# Mutational analysis of a minibinder against a Salmonella fimbrial-type protein

The starting design was a helical minibinder of 77 residues, modelled against a fimbrial-type adhesion domain-containing protein from Salmonella enterica.

Target sequence: MKTIHGRKTALLLLAGGMLFPALSQAGNTVIDITGKVVASPCVINSGEPTLAVNIGNDIQADSLSTAGSASAWKDFTLKVSNCPSSTTSFNVTFSGTPDTDANYYRNTGDATNLAVELATTNDKTSLKNGTALNNLIIDTSTRGYDLLMSARAVSKGNVMPGSIASQVQLTFTYQ

Starting design: SEEEEDEFLLRFLENFVRNEYGVEEGAEEALVGMDEDELFRRIEASNKGQNRRGVEKARRFFRRLKAEAAEEAAAAQ

A model of the two together, with the target as the first chain:
Amino acid sequence: MKTIHGRKTALLLLAGGMLFPALSQAGNTVIDITGKVVASPCVINSGEPTLAVNIGNDIQADSLSTAGSASAWKDFTLKVSNCPSSTTSFNVTFSGTPDTDANYYRNTGDATNLAVELATTNDKTSLKNGTALNNLIIDTSTRGYDLLMSARAVSKGNVMPGSIASQVQLTFTYQ
Amino acid sequence: SEEEEDEFLLRFLENFVRNEYGVEEGAEEALVGMDEDELFRRIEASNKGQNRRGVEKARRFFRRLKAEAAEEAAAAQ
């Protein structure tokens, strides 16, 4: 390629122009300050996006051979904290992939013939897909709320060994 | 403070009445006229037996609110 010395100059200009335009702008700096003041929602699960619950590592398949049998309940708490004083209550909606029995969540692990049950700890109200808990009053002393829940595996008959996994999304809205 | 807690509990109850009974205006007036047992049956049902301490605080506040309203009504006669 015979160009008017542009091969070396073009390579330097392309490298300089493509790689260094941002560096050549160092003389002028603009700080764009924007924002919006909003009422902060409560902090969920100490700011962690996932609450992991292990319902058991050694659940015996023999204990789940009969349809309707179940593992022991595993109790756990979802903590709601640091609620602003302007927030008095919240709603929570539960969503996940239902099992063929819609009272339960589908097991996405390798164990077959079982499903996952989610319920409130105190009275075992089902927290199946689509359930909402409404107007949960925030504790004025703690500015928070402890949501007490329990999970277990429920047999559909002749459970085969394998892993148990299910994911449930919780959506919070505040009042 | 006690004032902050009372304001919180009043706001909760007014929001509950507004949202669950469809009262657009006069939520405080509607609240004062409500039956305690029926109102708190619905609040407890919404909470699914969770946070009984918080619900009981709201119930005690409601009783005070009704008692104060009854005294004002009596004093106006």

Binder helix 1 lay across the target's strands and adjoining loops, with F8 and F12 against target T88, I137 and I138, and E5 hydrogen-bonded to target T140. Binder N47, in helix 3, and N51, in the following loop, bonded to the backbone of the target strand carrying N135 and I137. From helix 4, binder R53 and K57 reached target D139 and T140.

All structures and binding outcomes described here were computed by a model that scores interfaces, and none was measured. Each trial mutated the current lead, initially the starting design, and was compared with it.

## Trial 1: N19T

Binder N19, in helix 1, grazed target Q175. Predicted affinity rose when it became threonine, and N19T was carried forward. T19 made only marginal contact with target N135, so the contacts did not explain the gain.

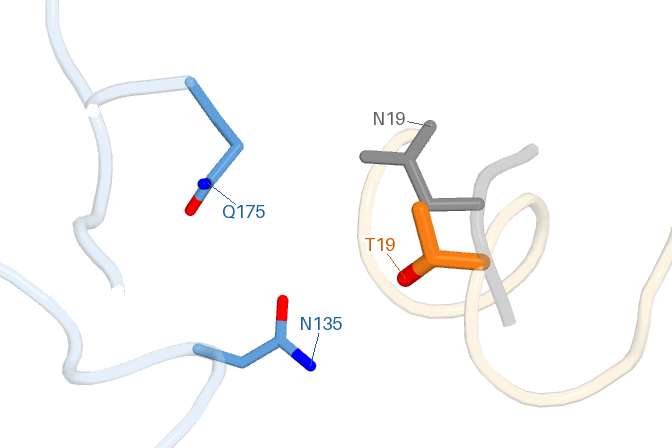
Binder N19T near target N135 and Q175, with the old side chain in gray, the new one in orange and target residues in blue. Here and below, any dashes link polar atoms that lie close in one sampled model; a bond that most other predictions lack is treated as absent in the text.

## Trial 2: Q50R

Binder loop residue Q50 rested on target L148 and hydrogen-bonded to its backbone. Arginine here was predicted to diminish binding greatly and was discarded. R50 lay against target T120 and L133 instead. Binder K48 lost its contact with target L133, binder G49 its bond to target N122, and binder K57 its salt bridge with target D139. The longer, charged side chain probably disturbed the seating of the loop.

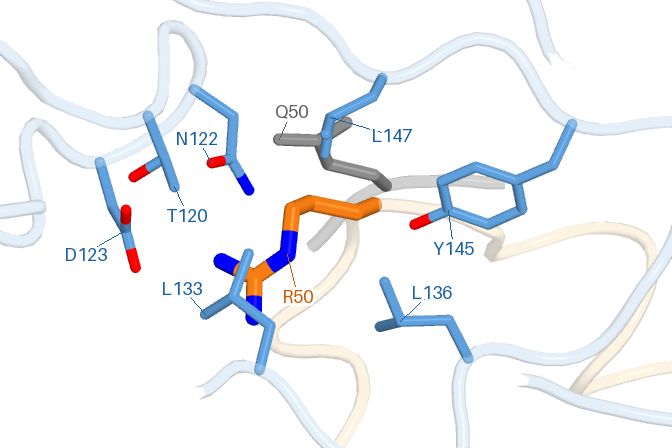
Binder Q50R with target T120, N122, L133 and Y145.

## Trial 3: E5T and N15K

In binder helix 1, E5 hydrogen-bonded to target T140, while N15 lightly brushed target T88 and Q175. Together, E5T and N15K were expected to hurt, and neither was kept. T5 touched target T140 without the hydrogen bond, and K15 bonded to the backbone of target Q175. The binder shifted, gaining bonds from its S46 to target N134 but losing those from its N47 and Q50 to the target backbone. That exchange may have been unfavorable, although neither mutation could be singled out.

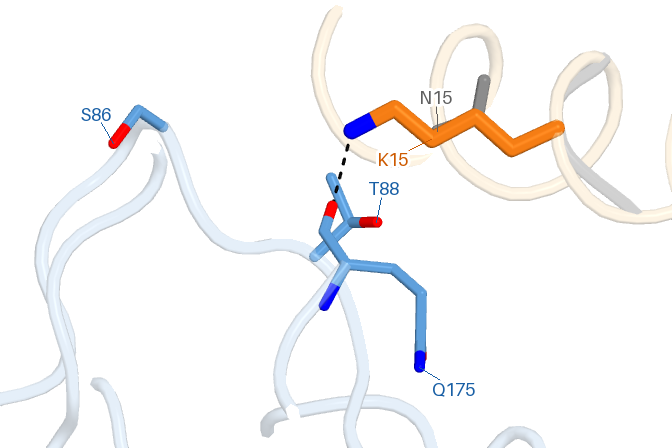
Binder N15K near target S86, T88 and Q175, with the old binder superimposed on the new pose.

## Trial 4: Q50S

Binder Q50, the partner of target L148, was next shortened to serine. The mutation was predicted to be neutral, and the current lead retained glutamine. S50 sat against target Y145, which also gained hydrogen bonds with binder N47. These contacts may have offset the lost bond, and the site appeared to accommodate a small polar residue more readily than arginine.

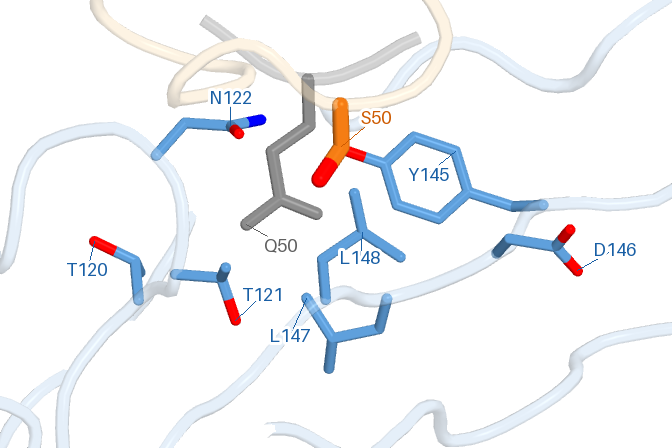
Binder Q50S with target Y145, D146, L147 and L148.

## Trial 5: F8Y

F8Y added a hydroxyl to a helix 1 ring nestled among target T87, T88, I138 and T140. Predicted affinity fell sharply, and the mutation was dropped. Y8 kept those contacts and added hydrogen bonds to the backbone of target T87, T88 and I138. Burying a hydroxyl requires stripping away its water, and the new bonds may not have repaid that cost or the extra crowding.

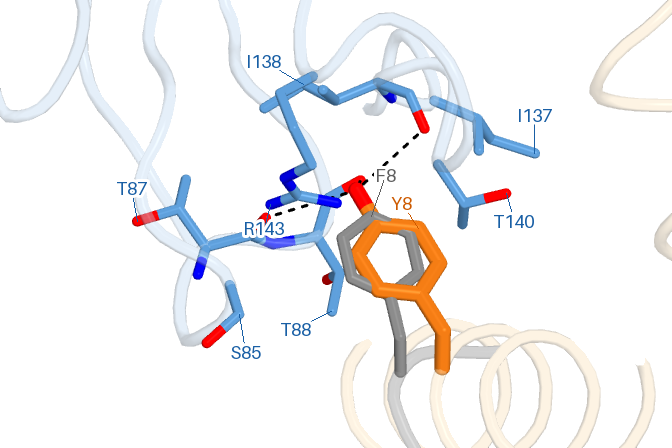
Binder F8Y among target T87, T88, I138 and T140.

## Trial 6: N47Y

Binder N47, in helix 3, bonded to the backbone of target N135 and I137 and leaned on target L136. The tyrosine variant was far inferior by the score and was set aside. The model could not place it reliably, leaving its contacts uncertain. A bulky ring plausibly could not replace an amide, which can both donate and accept hydrogen bonds along a strand edge.

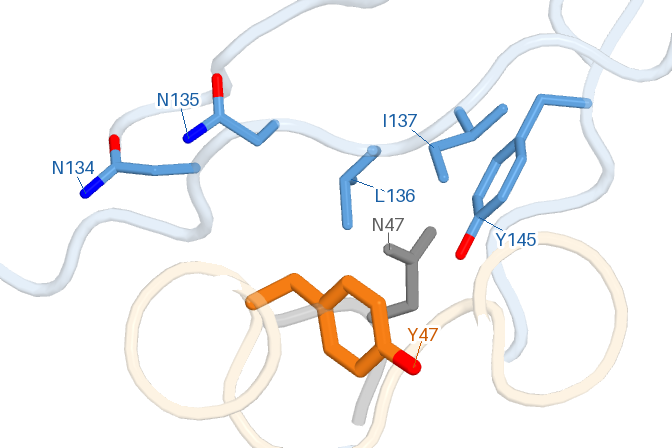
Binder N47Y with target N135, L136, I137 and Y145.

## Trial 7: F8N

F8N put a small amide in place of the binder ring that contacted target T87, T88, I138 and T140. It was predicted to be deleterious and was not retained. N8 bonded to the backbone of target S85 but kept only T88 of the earlier partners. As with tyrosine, the result suggested that this site valued nonpolar packing over added hydrogen bonds.

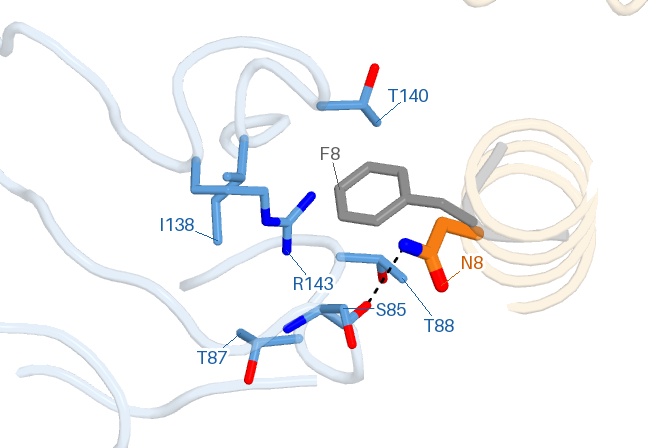
Binder F8N with target S85, T88, I138 and T140.

## Trial 8: S46A

Binder S46, in helix 3, skimmed target N134, N135 and L136. Alanine was predicted to boost binding, and S46A joined N19T in the current lead. A46 remained just as peripheral, but neighboring binder N47 gained a hydrogen bond to target Y145. Alanine favors helices more than serine does, so it may have steadied the segment that presents N47.

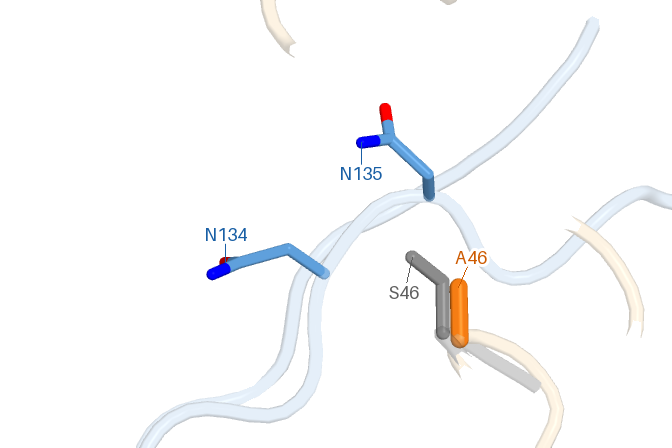
Binder S46A beside target N134 and N135.

## Trial 9: R11H

From helix 1, binder R11 bonded to the backbone of target S85 and lay against target T88. With histidine in its place, predicted affinity fell, so arginine stayed. H11 kept the T88 contact but lost the bond, while binder T19 gained one to target N135. The lost bond or an awkward fit of the ring could have contributed, and this trial did not separate the two.

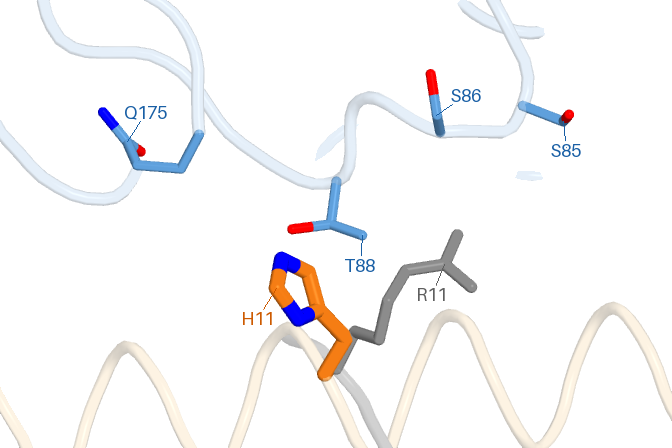
Binder R11H near target S85, S86 and T88.

## Trial 10: E5W

Binder E5, which touched and hydrogen-bonded to target T140, was changed to tryptophan. This was expected to hurt binding severely and was rejected. W5 contacted target T140 and R143 but formed no hydrogen bond. The same bond had disappeared in the trial containing E5T, consistent with a preference for glutamate's flexible acceptor beside this polar target loop.

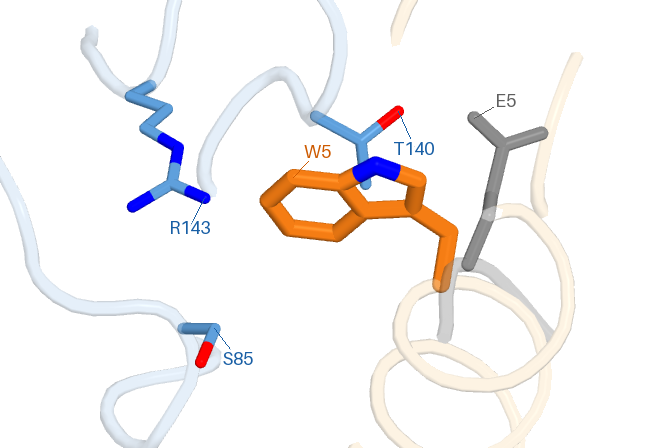
Binder E5W with target S85, T140 and R143.

## Trial 11: N47Q

By this stage binder N47 bonded to target Y145 as well as the backbone of target N135 and I137. Lengthening it to glutamine was predicted to be beneficial, and N47Q was carried forward. Q47 preserved the strand bonds, gave up those to Y145, and rested on target I137 instead of L136. Binder Q50 gained a bond to the backbone of target D146, and binder F12 reached target T88, although losses included the salt bridge from binder R53 to target D139. Unlike tyrosine, glutamine retained the amide, and its extra reach may have seated the adjoining loop more comfortably.

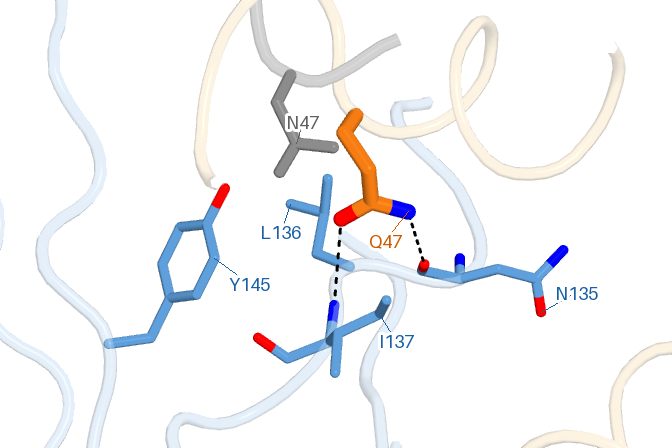
Binder N47Q alongside target N135, L136, I137 and Y145.

## Trial 12: F8L and F16Y

In binder helix 1, F8 contacted target T88, I138 and T140, and F16 lay on target N135. The design combining F8L and F16Y was superior by the score and became the current lead. L8 fitted against target S85, T88, T140 and R143, while Y16 stayed on N135. Binder E5 and L9 gained packing against target T140, and E5 also against target S141, whereas binder F12 and L65 lost target T88 and I4, respectively. A smaller, still nonpolar residue at position 8 may have let the helix settle closer, but neither mutation was tested alone.

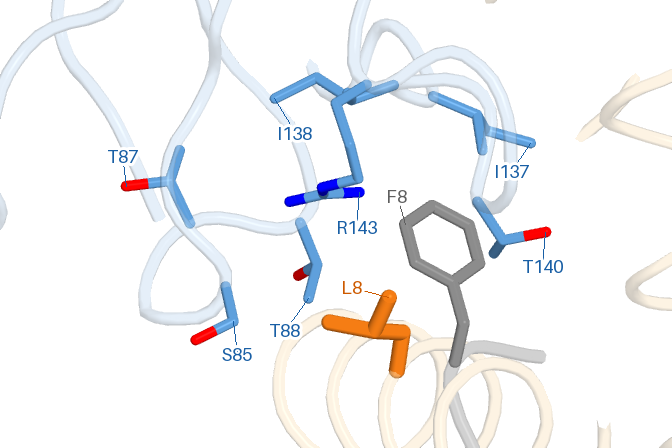
Binder F8L among target S85, T88, T140 and R143.

## Trial 13: E2H

Binder E2, at the start of helix 1, had no persistent contact with the target. Histidine left predicted affinity essentially unchanged and was not adopted. H2 found no stable partner either, probably because it lay outside the interface. Binder E5 lost its contact with target S141 at no evident cost.

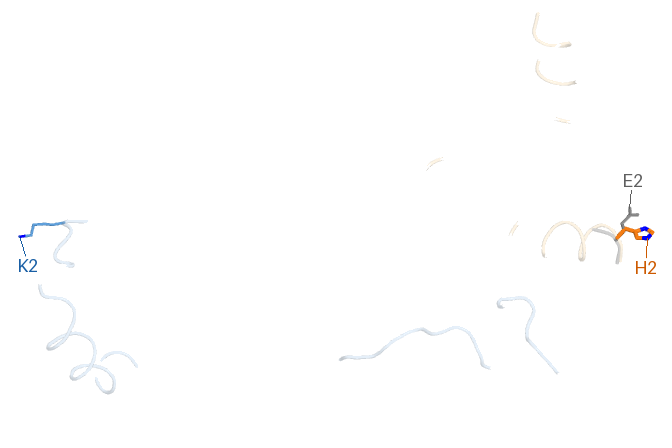
Binder E2H with target K2.

## Trial 14: E68L

Binder E68, in helix 4, touched target T3. Its replacement by leucine was predicted to be neutral, and glutamate remained. L68 made no lasting target contact, suggesting that this contact with the target's N-terminus contributed little.

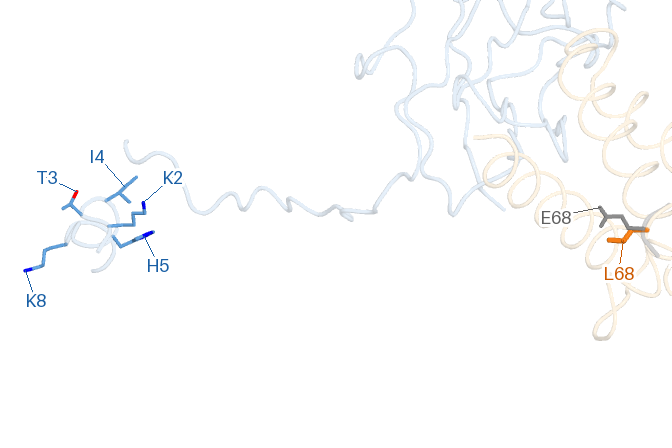
Binder E68L with target T3, I4 and H5.

## Trial 15: F12L and N51S

Binder F12, in helix 1, covered target S89 and I137, while binder loop residue N51 bonded to the I137 backbone and touched target Y145. F12L and N51S together were predicted to be strongly deleterious, and both were discarded. L12 contacted target T88 and I137, but S51 lost the bond and scarcely reached either former partner. Binder N15 gained a bond to target T88, while binder E5, L8 and Q50 lost some packing. Loosening the hold around I137 from both positions probably mattered, though their shares were unresolved.

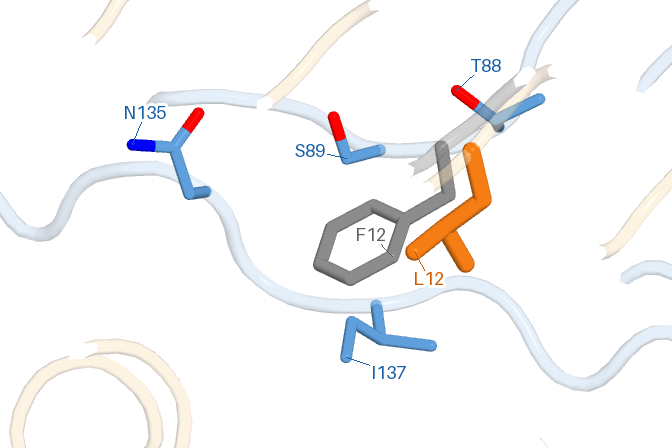
Binder F12L with target T88, S89, N135 and I137.

## Trial 16: F12M

F12M alone replaced the binder ring over target S89 and I137 with a flexible chain. Predicted affinity fell, and phenylalanine was retained. Like leucine, M12 contacted target T88 and I137. The binder shifted, and its N15 bonded to target T88, but its L8 lost that residue and its E5 and K57 lost target S141. The broad, rigid ring may have helped position helix 1 in a way that neither nonaromatic replacement reproduced.

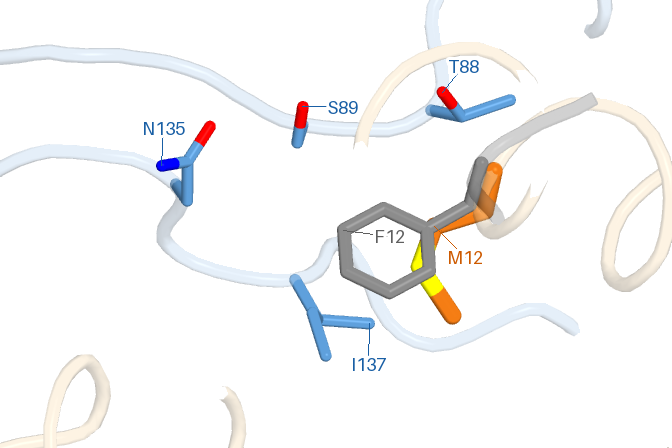
Binder F12M with target T88, S89, N135 and I137.

## Trial 17: R11N

Binder R11, still bonded to the backbone of target S85 and resting on target T88, was changed to asparagine. The variant was comparable by the score, and the current lead stood. N11 only brushed T88, and binder L8 lost contact with it. The S85 bond thus seemed dispensable, hinting that histidine's earlier penalty came from its ring, although the surrounding design had since changed.

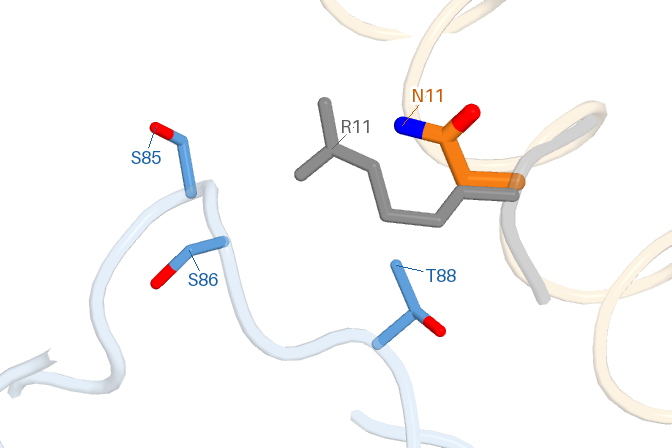
Binder R11N near target S85, S86 and T88.

## Trial 18: R64V and A69D

Neither R64 nor A69, both in binder helix 4, engaged the target consistently. R64V and A69D together were expected neither to help nor to hurt, and were not carried forward. The new residues also lacked steady contacts, which probably explained the indifference.

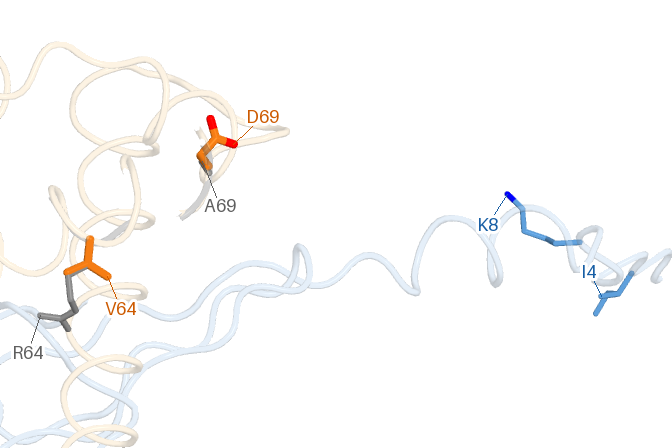
Binder R64V and A69D with target I4 and K8.

## The final design: F8L, F16Y, N19T, S46A and N47Q

The best design overall emerged from trial 12, and its predicted binding was far stronger than that of the starting design.

Final sequence: SEEEEDELLLRFLENYVRTEYGVEEGAEEALVGMDEDELFRRIEAAQKGQNRRGVEKARRFFRRLKAEAAEEAAAAQ

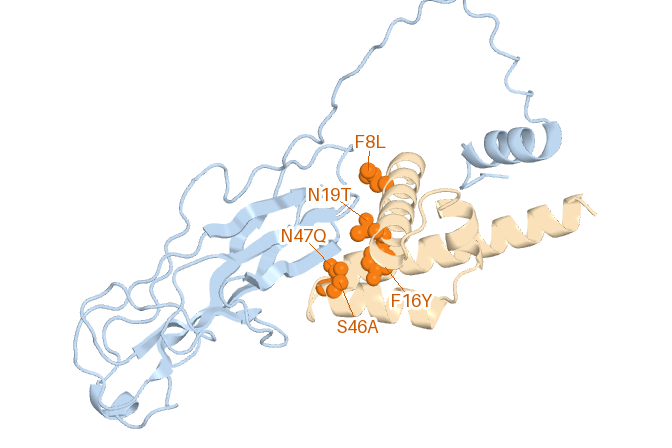
The whole final complex, with the target in pale blue, the binder in pale orange and side chains that differ from the start as orange spheres.

## What the predictions favored

The confidently modelled final interface centered on the target segment from N135 to S141 and the neighboring surface around T88. The predictions favored nonpolar binder residues here: phenylalanine at position 12 over target I137, and leucine or phenylalanine at position 8. Along the target strand backbone they favored amides, with glutamine preferred at binder position 47 and asparagine probably useful at 51, which was changed only in a pair.

Around this core, the predictions favored glutamate at binder position 5 for bonding to target T140, glutamine or serine at 50, alanine at 46 and threonine at 19. Tyrosine at 16 was supported only together with L8. Binder R53 and K57 formed salt bridges with target D139 in the final model but were never varied.

The mutations to avoid, by these predictions, were polar groups at binder position 8, even when they added hydrogen bonds, loss of the ring at 12, histidine at 11, and the bulky replacements E5W, N47Y and Q50R. Those tried at peripheral binder positions 2, 64, 68 and 69 offered no predicted gain.